# Reshaping a nanobody against a DUF1330 domain

The surface covered by this nanobody was largely helical, bordered by a strand and a loop, and rich in arginine. It belonged to a DUF1330 domain-containing protein from Pseudomonadota. Every structure here was computed, and every verdict on binding came from a prediction about the interface, not from a measurement.

Target sequence: MPAYMVAEVEFIPGPALDHYRALAGAAIAAHGGTFLVRGQEKTVTEGEHRFRRVIIVAFPSLDAAERWYRSAEYAEALRASGKAMHRTLYLVDGVPP

Starting nanobody: DVQLVESGGGLVQPGGSLRLSCAYSGSTYGIFLMDWYRQAPGKERELVAGITDIGSKYADSTNYADSVKGRFTISRDSAKNTVYLQMNSLKPEDTAVYYCNAERRVSGRDYDYWGQGTQVTVSS

Residues are numbered sequentially along each chain, without an antibody numbering scheme. In the starting model, CDR1 and nearby framework residues gathered around target Leu78 and Arg79. CDR2 lay along the helix running from target Asp63 to Arg70, while CDR3 reached target Arg50, Ser81, Gly82 and Arg87. Each variant was made from, and compared with, the working design, meaning the best one up to that point.

## 1. Leucine 33 to phenylalanine, serine 107 to lysine

Binder Leu33, in CDR1, rested against target Arg79, and the backbone of Ser107, in CDR3, hydrogen-bonded to target Arg50. Incorporating both swaps was predicted to reduce affinity, and the starting design stayed. The variant could not be placed reliably on the target. A ring may have crowded Arg79, or lysine may have been repelled by Arg50, but the effects could not be separated.

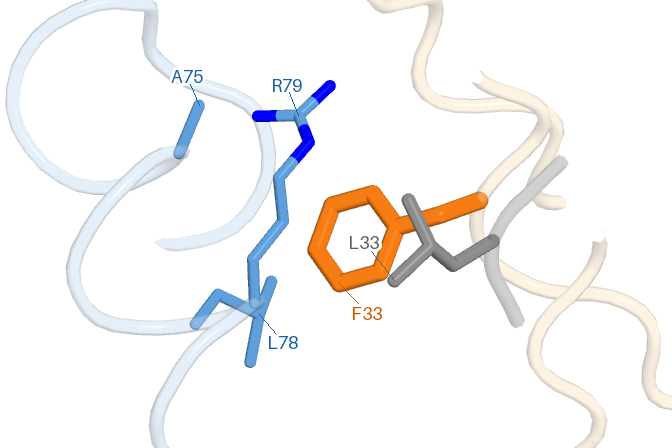
Leucine 33 to phenylalanine near target Ala75, Leu78 and Arg79, with the old side chain gray, the new one orange and target residues blue. The close-ups each come from a single predicted structure, whose polar contacts are dashed; the text goes by what most predictions agree on, which may be fewer bonds.

## 2. Isoleucine 54 to glycine

Binder Ile54, in CDR2, had no consistent contact with the target. After the swap, predicted affinity was higher, and this became the working design.

Gly54 only grazed target Arg70, but its neighbors shifted. Binder Thr52 gained a hydrogen bond to the Arg70 backbone, the Asp53 backbone also bonded to Arg70, and Tyr58 settled against target Asp63. Binder contacts with target Leu78 and Tyr69, made by Phe32, Thr52 and Asp53, were given up. Glycine's backbone freedom probably let the loop fit the helix differently.

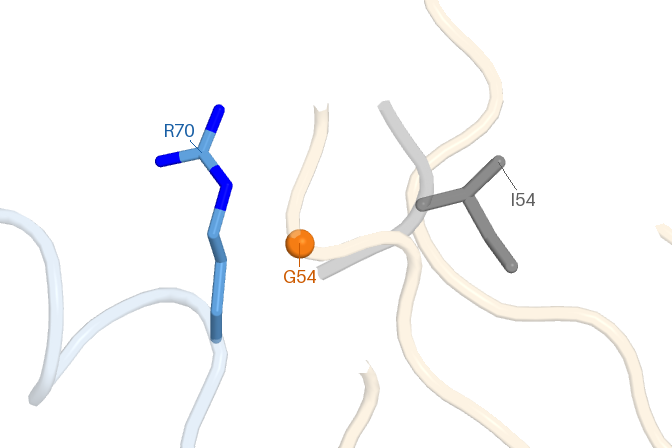
Isoleucine 54 to glycine beside target Arg70, with the old binder laid onto the new pose.

## 3. Arginine 109 to tyrosine

Binder Arg109, in CDR3, held its positive charge close to that of target Arg50. Modelled binding showed a gain over the working design, and the tyrosine was kept.

Tyr109 lay against target Arg50 and His86, and binder Gly108 formed a main-chain hydrogen bond with target Arg87. Replacing a repulsive charge with a ring that suits flat guanidinium and imidazole groups probably outweighed the loss of polar links from binder Lys57 and Tyr58 to target Glu66.

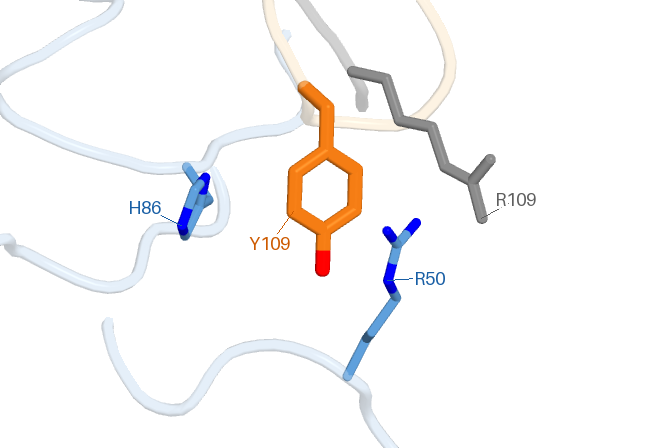
Arginine 109 to tyrosine beside target Arg50 and His86.

## 4. Threonine 52 to isoleucine, aspartate 53 to methionine

In CDR2, Thr52 leaned on target Arg70 and hydrogen-bonded to its backbone, while Asp53 bonded to Arg70 through its own main chain. Incorporating the pair was predicted to leave affinity about the same, so neither was kept.

Ile52 spread across target Tyr69, Arg70, Ala75 and Leu78, and Met53 preserved the main-chain bond. The broader nonpolar contact may have just paid for losing the threonine hydroxyl.

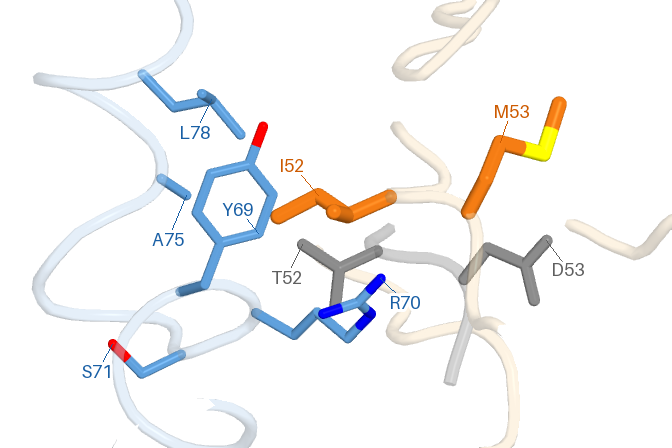
Threonine 52 to isoleucine and aspartate 53 to methionine near target Tyr69, Arg70, Ala75 and Leu78.

## 5. Aspartate 35 to glutamine, tyrosine 58 to glutamate

Binder Asp35, in CDR1, formed a salt bridge with target Arg79. Tyr58, in CDR2, hydrogen-bonded to target Asp63 and lay along Asp63, Glu66 and Arg67. After these swaps, predicted affinity was far lower, and both were dropped.

No dependable pose emerged. Glutamine cannot form the salt bridge, and glutamate would bring a negative charge up to two acidic target residues, so either could have been responsible.

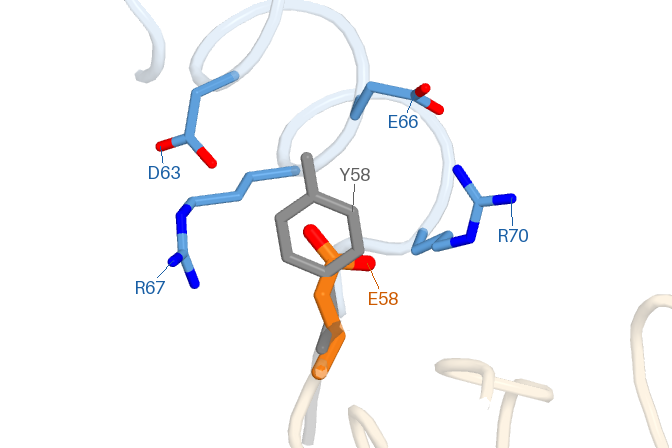
Tyrosine 58 to glutamate near target Asp63, Glu66, Arg67 and Arg70, with the variant laid onto the earlier design's pose.

## 6. Aspartate 35 to tryptophan

This variant changed only binder Asp35, the charged partner of target Arg79. Computed binding showed a large loss relative to the working design, and the aspartate stayed. The model found no convincing placement for the binder. Tryptophan both removed the charge and added bulk, probably a poor match for a site where several binder residues already surrounded Arg79.

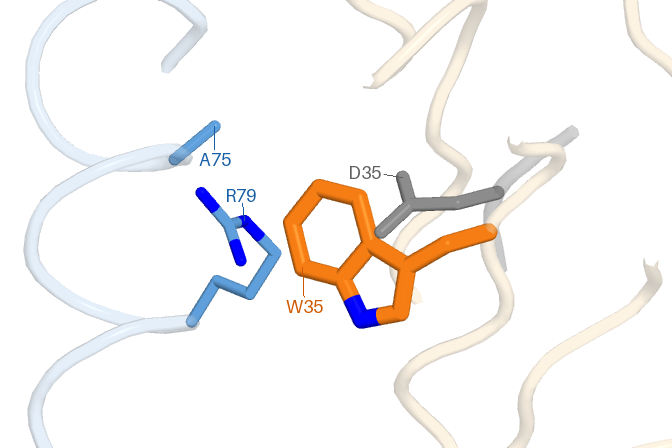
Aspartate 35 to tryptophan near target Ala75 and Arg79.

## 7. Serine 107 to arginine

Binder Ser107 met target Arg50 through a backbone hydrogen bond. Incorporating arginine was predicted to reduce affinity, and the swap was set aside. The bond survived, and binder Phe32 regained target Leu78, but the new side chain put a positive charge near Arg50. That repulsion was a plausible cost in this setting, although it need not dominate in every loop arrangement.

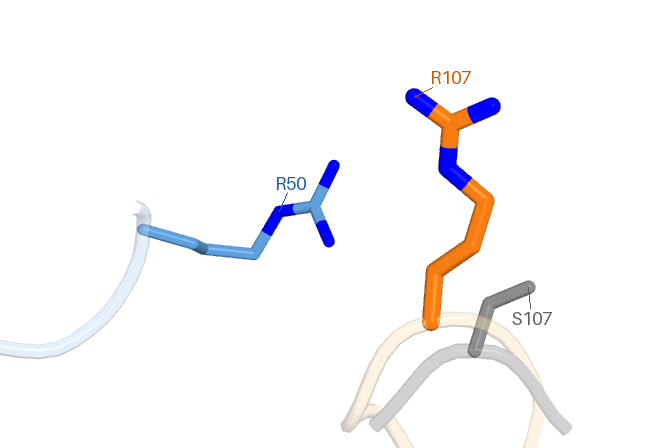
Serine 107 to arginine beside target Arg50.

## 8. Serine 107 to arginine, aspartate 110 to glutamate

Binder Ser107 was backbone-bonded to target Arg50, and Asp110, further along CDR3, sat against target Gly82. After both swaps, predicted affinity was about the same, and the working design stood.

Arg107 kept the backbone bond without a close charge conflict, and the longer Glu110 reached a hydrogen bond to the Gly82 backbone. Since arginine alone had fared worse, the glutamate appeared to offset it.

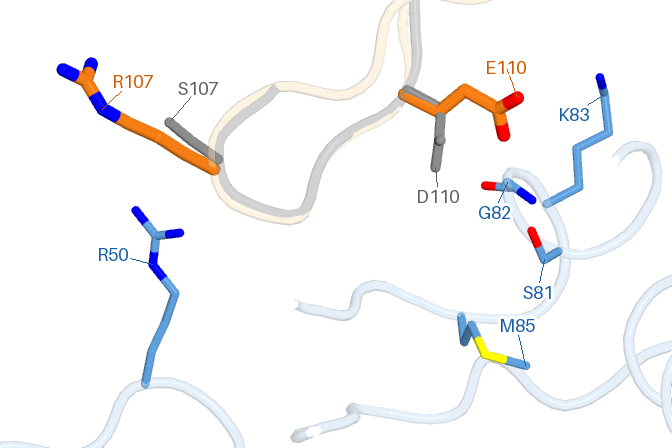
Aspartate 110 to glutamate and serine 107 to arginine near target Arg50, Ser81, Gly82 and Lys83.

## 9. Aspartate 110 to glutamate

Here binder Asp110, which touched target Gly82, was lengthened on its own. Modelled binding was roughly level with the working design, and the swap was not kept. Glu110 stayed against Gly82 but made no hydrogen bond to it, while binder Tyr58 picked up contact with target Arg70. The extra reach seemed useful only in certain company.

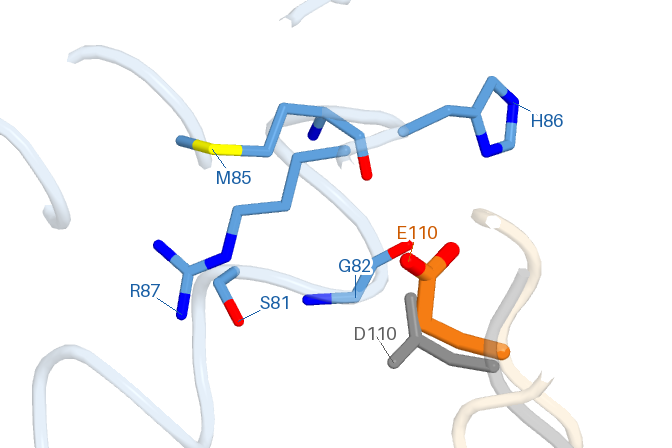
Aspartate 110 to glutamate near target Ser81, Gly82, His86 and Arg87.

## 10. Threonine 52 to isoleucine, serine 107 to arginine

Binder Thr52 was hydrogen-bonded to the backbone of target Arg70, and the Ser107 backbone to target Arg50. Incorporating these swaps was not predicted to alter affinity appreciably, so neither went forward.

Ile52 contacted target Arg70 and Leu78, and binder Ser61 moved its hydrogen bond from the backbone of target Ala72 to that of Arg70. Arg107 again sat near the charge of Arg50, and binder Arg105 lost a bond to the Leu78 backbone. The isoleucine's nonpolar contacts may have balanced the arginine's cost.

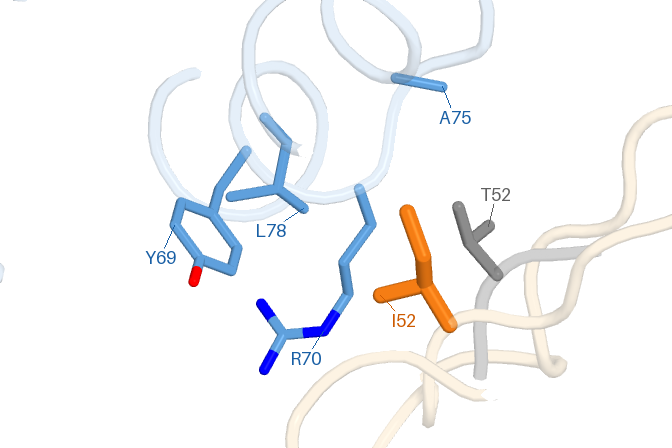
Threonine 52 to isoleucine near target Tyr69, Arg70, Ala75 and Leu78.

## 11. Aspartate 35 to tyrosine, glycine 54 to aspartate

Binder Asp35 was paired with target Arg79, and Gly54 just brushed target Arg70. After the swaps, predicted affinity was far lower, and the variant was discarded.

It had no trustworthy bound pose. Every replacement of Asp35 had now ended this way, which pointed to the missing salt bridge, though losing glycine's flexibility could have contributed.

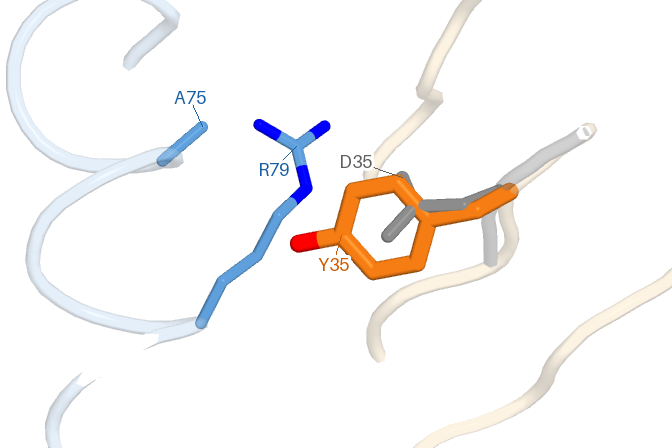
Aspartate 35 to tyrosine near target Ala75 and Arg79, with the variant laid onto the earlier design's pose.

## 12. Glutamate 103 to lysine

Binder Glu103, in CDR3, made only glancing contact with target Leu78, Arg79 and Gly82. Computed binding showed a loss relative to the working design, and the swap was set aside.

Lys103 lay against Arg79. Binder Phe32 moved from target Tyr69 to Leu78, Ser61 engaged target Arg70, and Thr52 lost its bond to the Arg70 backbone. Reversing a charge beside Arg79 may have cost something here, but with so much rearrangement the cause was uncertain.

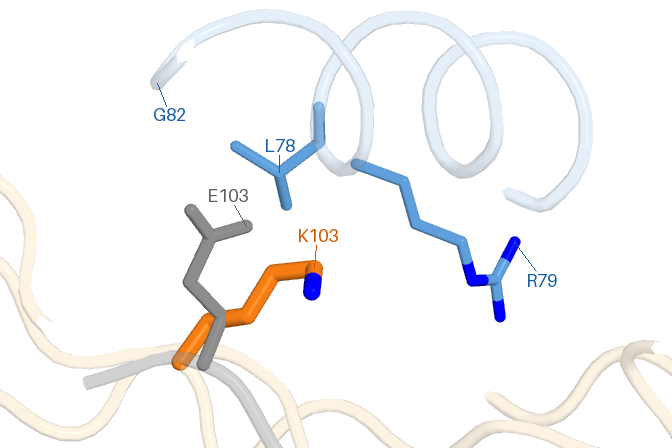
Glutamate 103 to lysine near target Leu78, Arg79 and Gly82.

## 13. Glutamate 103 to alanine, tyrosine 109 to arginine

Binder Glu103 skimmed target Leu78, Arg79 and Gly82, while Tyr109 rested on target Arg50 and His86. Incorporating both swaps was predicted to reduce affinity sharply, and neither was kept.

Neither new residue held a lasting contact with the target. Undoing the earlier tyrosine gain probably accounted for part of the drop, but the alanine was never tested alone.

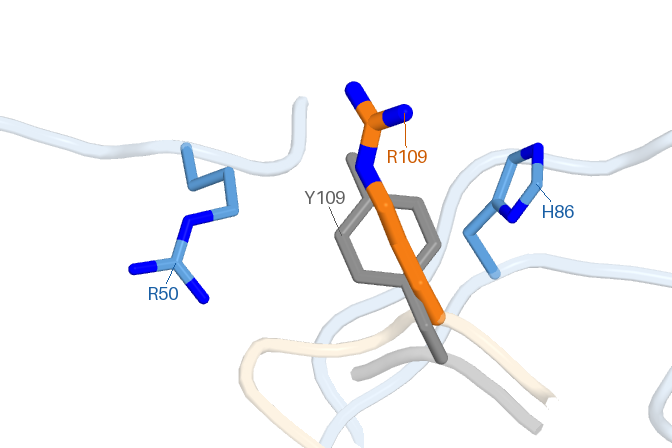
Tyrosine 109 to arginine near target Arg50 and His86.

## 14. Aspartate 53 to methionine, glutamate 103 to lysine, serine 107 to arginine

The backbones of binder Asp53 and Ser107 bonded to target Arg70 and Arg50 respectively, and Glu103 lay lightly against target Leu78, Arg79 and Gly82. After all three swaps, predicted affinity was higher, and the variant became the working design.

The contacts did not explain this. Met53 only grazed Arg70, Lys103 lay against Arg79, and Arg107 sat near the like charge of Arg50. Both backbone bonds were gone, as was the bond from binder Thr52 to Arg70, although Ser61 gained one there and Phe32 returned to Leu78. The lysine and arginine had each fared worse alone, and methionine was never isolated, so the credit belonged to the combination.

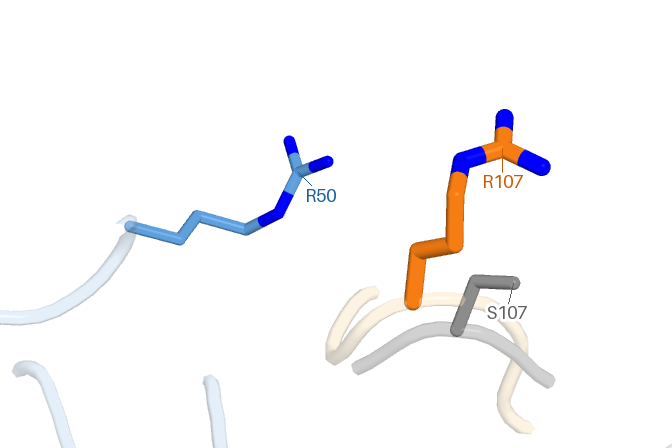
Serine 107 to arginine beside target Arg50.

## 15. Glycine 55 to serine

Binder Gly55, in CDR2, had no regular contact with the target. Modelled binding showed a gain over the working design, and the serine was carried forward. Ser55 came only marginally within reach of target Arg70, too little to explain the result. It may have steadied the loop next to the flexible Gly54.

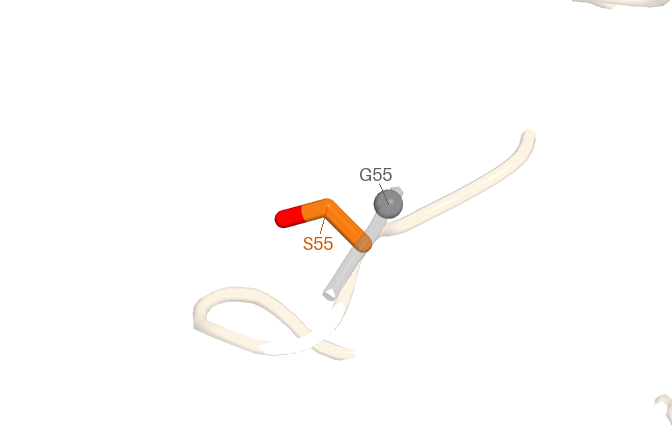
Glycine 55 to serine, with no target residue close enough to be drawn.

## 16. Alanine 59 to threonine

Binder Ala59, in CDR2, was by now only in faint contact with target Arg70. Incorporating threonine was predicted to leave affinity essentially unchanged, and alanine stayed. Thr59 was just as peripheral, so its added hydroxyl and methyl groups apparently found nothing to engage.

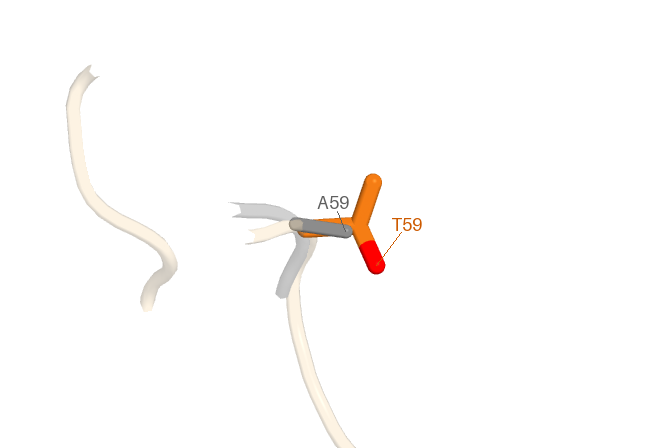
Alanine 59 to threonine, with no target residue near enough to be drawn.

## 17. Leucine 33 to tyrosine

Binder Leu33 still rested against target Arg79. After the swap, predicted affinity was far lower, and leucine was retained.

Tyr33 actually touched both target Leu78 and Arg79 and hydrogen-bonded to the latter, so the contacts alone did not account for the loss. Together with the earlier phenylalanine variant, it suggested that an aromatic ring fitted poorly in the cluster around Arg79.

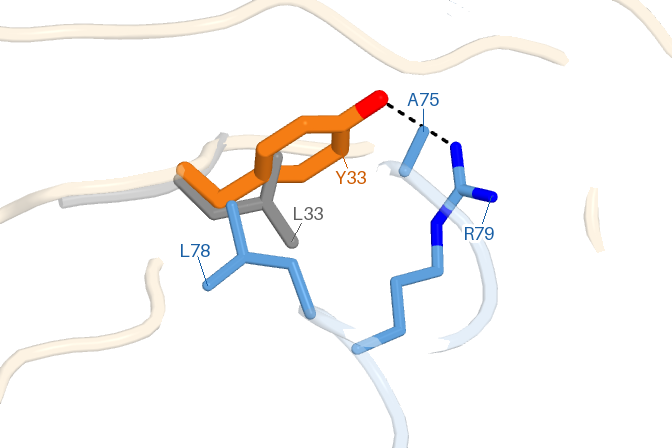
Leucine 33 to tyrosine near target Ala75, Leu78 and Arg79.

## 18. Threonine 52 to isoleucine, aspartate 110 to glutamate

Binder Thr52 now lay against target Tyr69 and Arg70 without a hydrogen bond, and Asp110 touched target Gly82. Computed binding showed a gain over the working design, and both swaps were kept.

Ile52 covered target Tyr69, Arg70, Ala75 and Leu78, and Glu110 hydrogen-bonded to the Gly82 backbone. Unlike in earlier variants, the threonine had no bond left to lose, which may have made isoleucine a better trade. Neither swap was tested alone in this background.

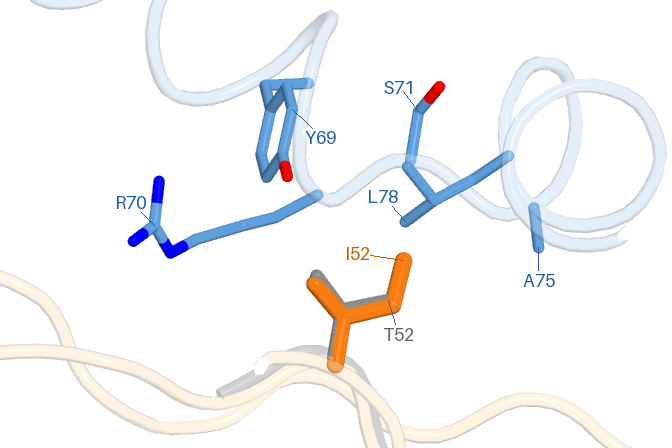
Threonine 52 to isoleucine near target Tyr69, Arg70, Ala75 and Leu78.

## The resulting design

Variant 18 was the best overall, with a confidently modelled interface and far better predicted binding than the start. It carried Ile52, Met53, Gly54 and Ser55 in CDR2, and Lys103, Arg107, Tyr109 and Glu110 in CDR3.

Final nanobody: DVQLVESGGGLVQPGGSLRLSCAYSGSTYGIFLMDWYRQAPGKERELVAGIIMGSSKYADSTNYADSVKGRFTISRDSAKNTVYLQMNSLKPEDTAVYYCNAKRRVRGYEYDYWGQGTQVTVSS

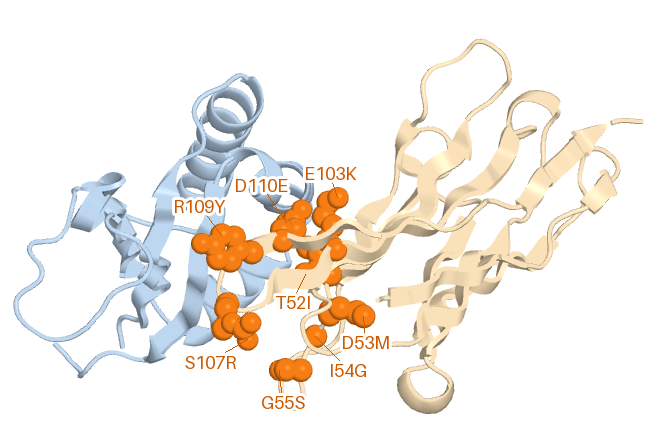
The whole final complex, with the target pale blue, the binder pale orange and side chains that differ from the start as orange spheres.

## What this target wants from a binder

Most clearly, the predictions favored a small acidic partner for target Arg79. Binder Asp35 supplied it, with Leu33, Leu47 and Asn63 surrounding the same arginine. They disfavored losing that charge or putting an aromatic ring at binder position 33 or 35.

Along the helical face, the favored design placed a branched nonpolar residue at binder 52 over target Tyr69, Arg70, Ala75 and Leu78, with Phe32 also on Leu78. It held Arg70 through binder Ser61 and the Met53 backbone, and had glycine at 54 and serine at 55. Binder Tyr58 remained against target Asp63 and Glu66, where an acid looked risky, though it was never tested alone.

In CDR3, the predictions favored tyrosine over arginine at binder 109, which ended up against target Phe51 and His86, beside a main-chain bond from binder Gly108 to target Arg87. Glutamate at binder 110 could reach the target Gly82 backbone, but was part of a predicted gain only alongside Ile52. Positive charges at binder 103 and 107, near target Arg79 and Arg50, were disfavored singly and came out ahead only when introduced together with Met53, so they are best treated as part of that combination.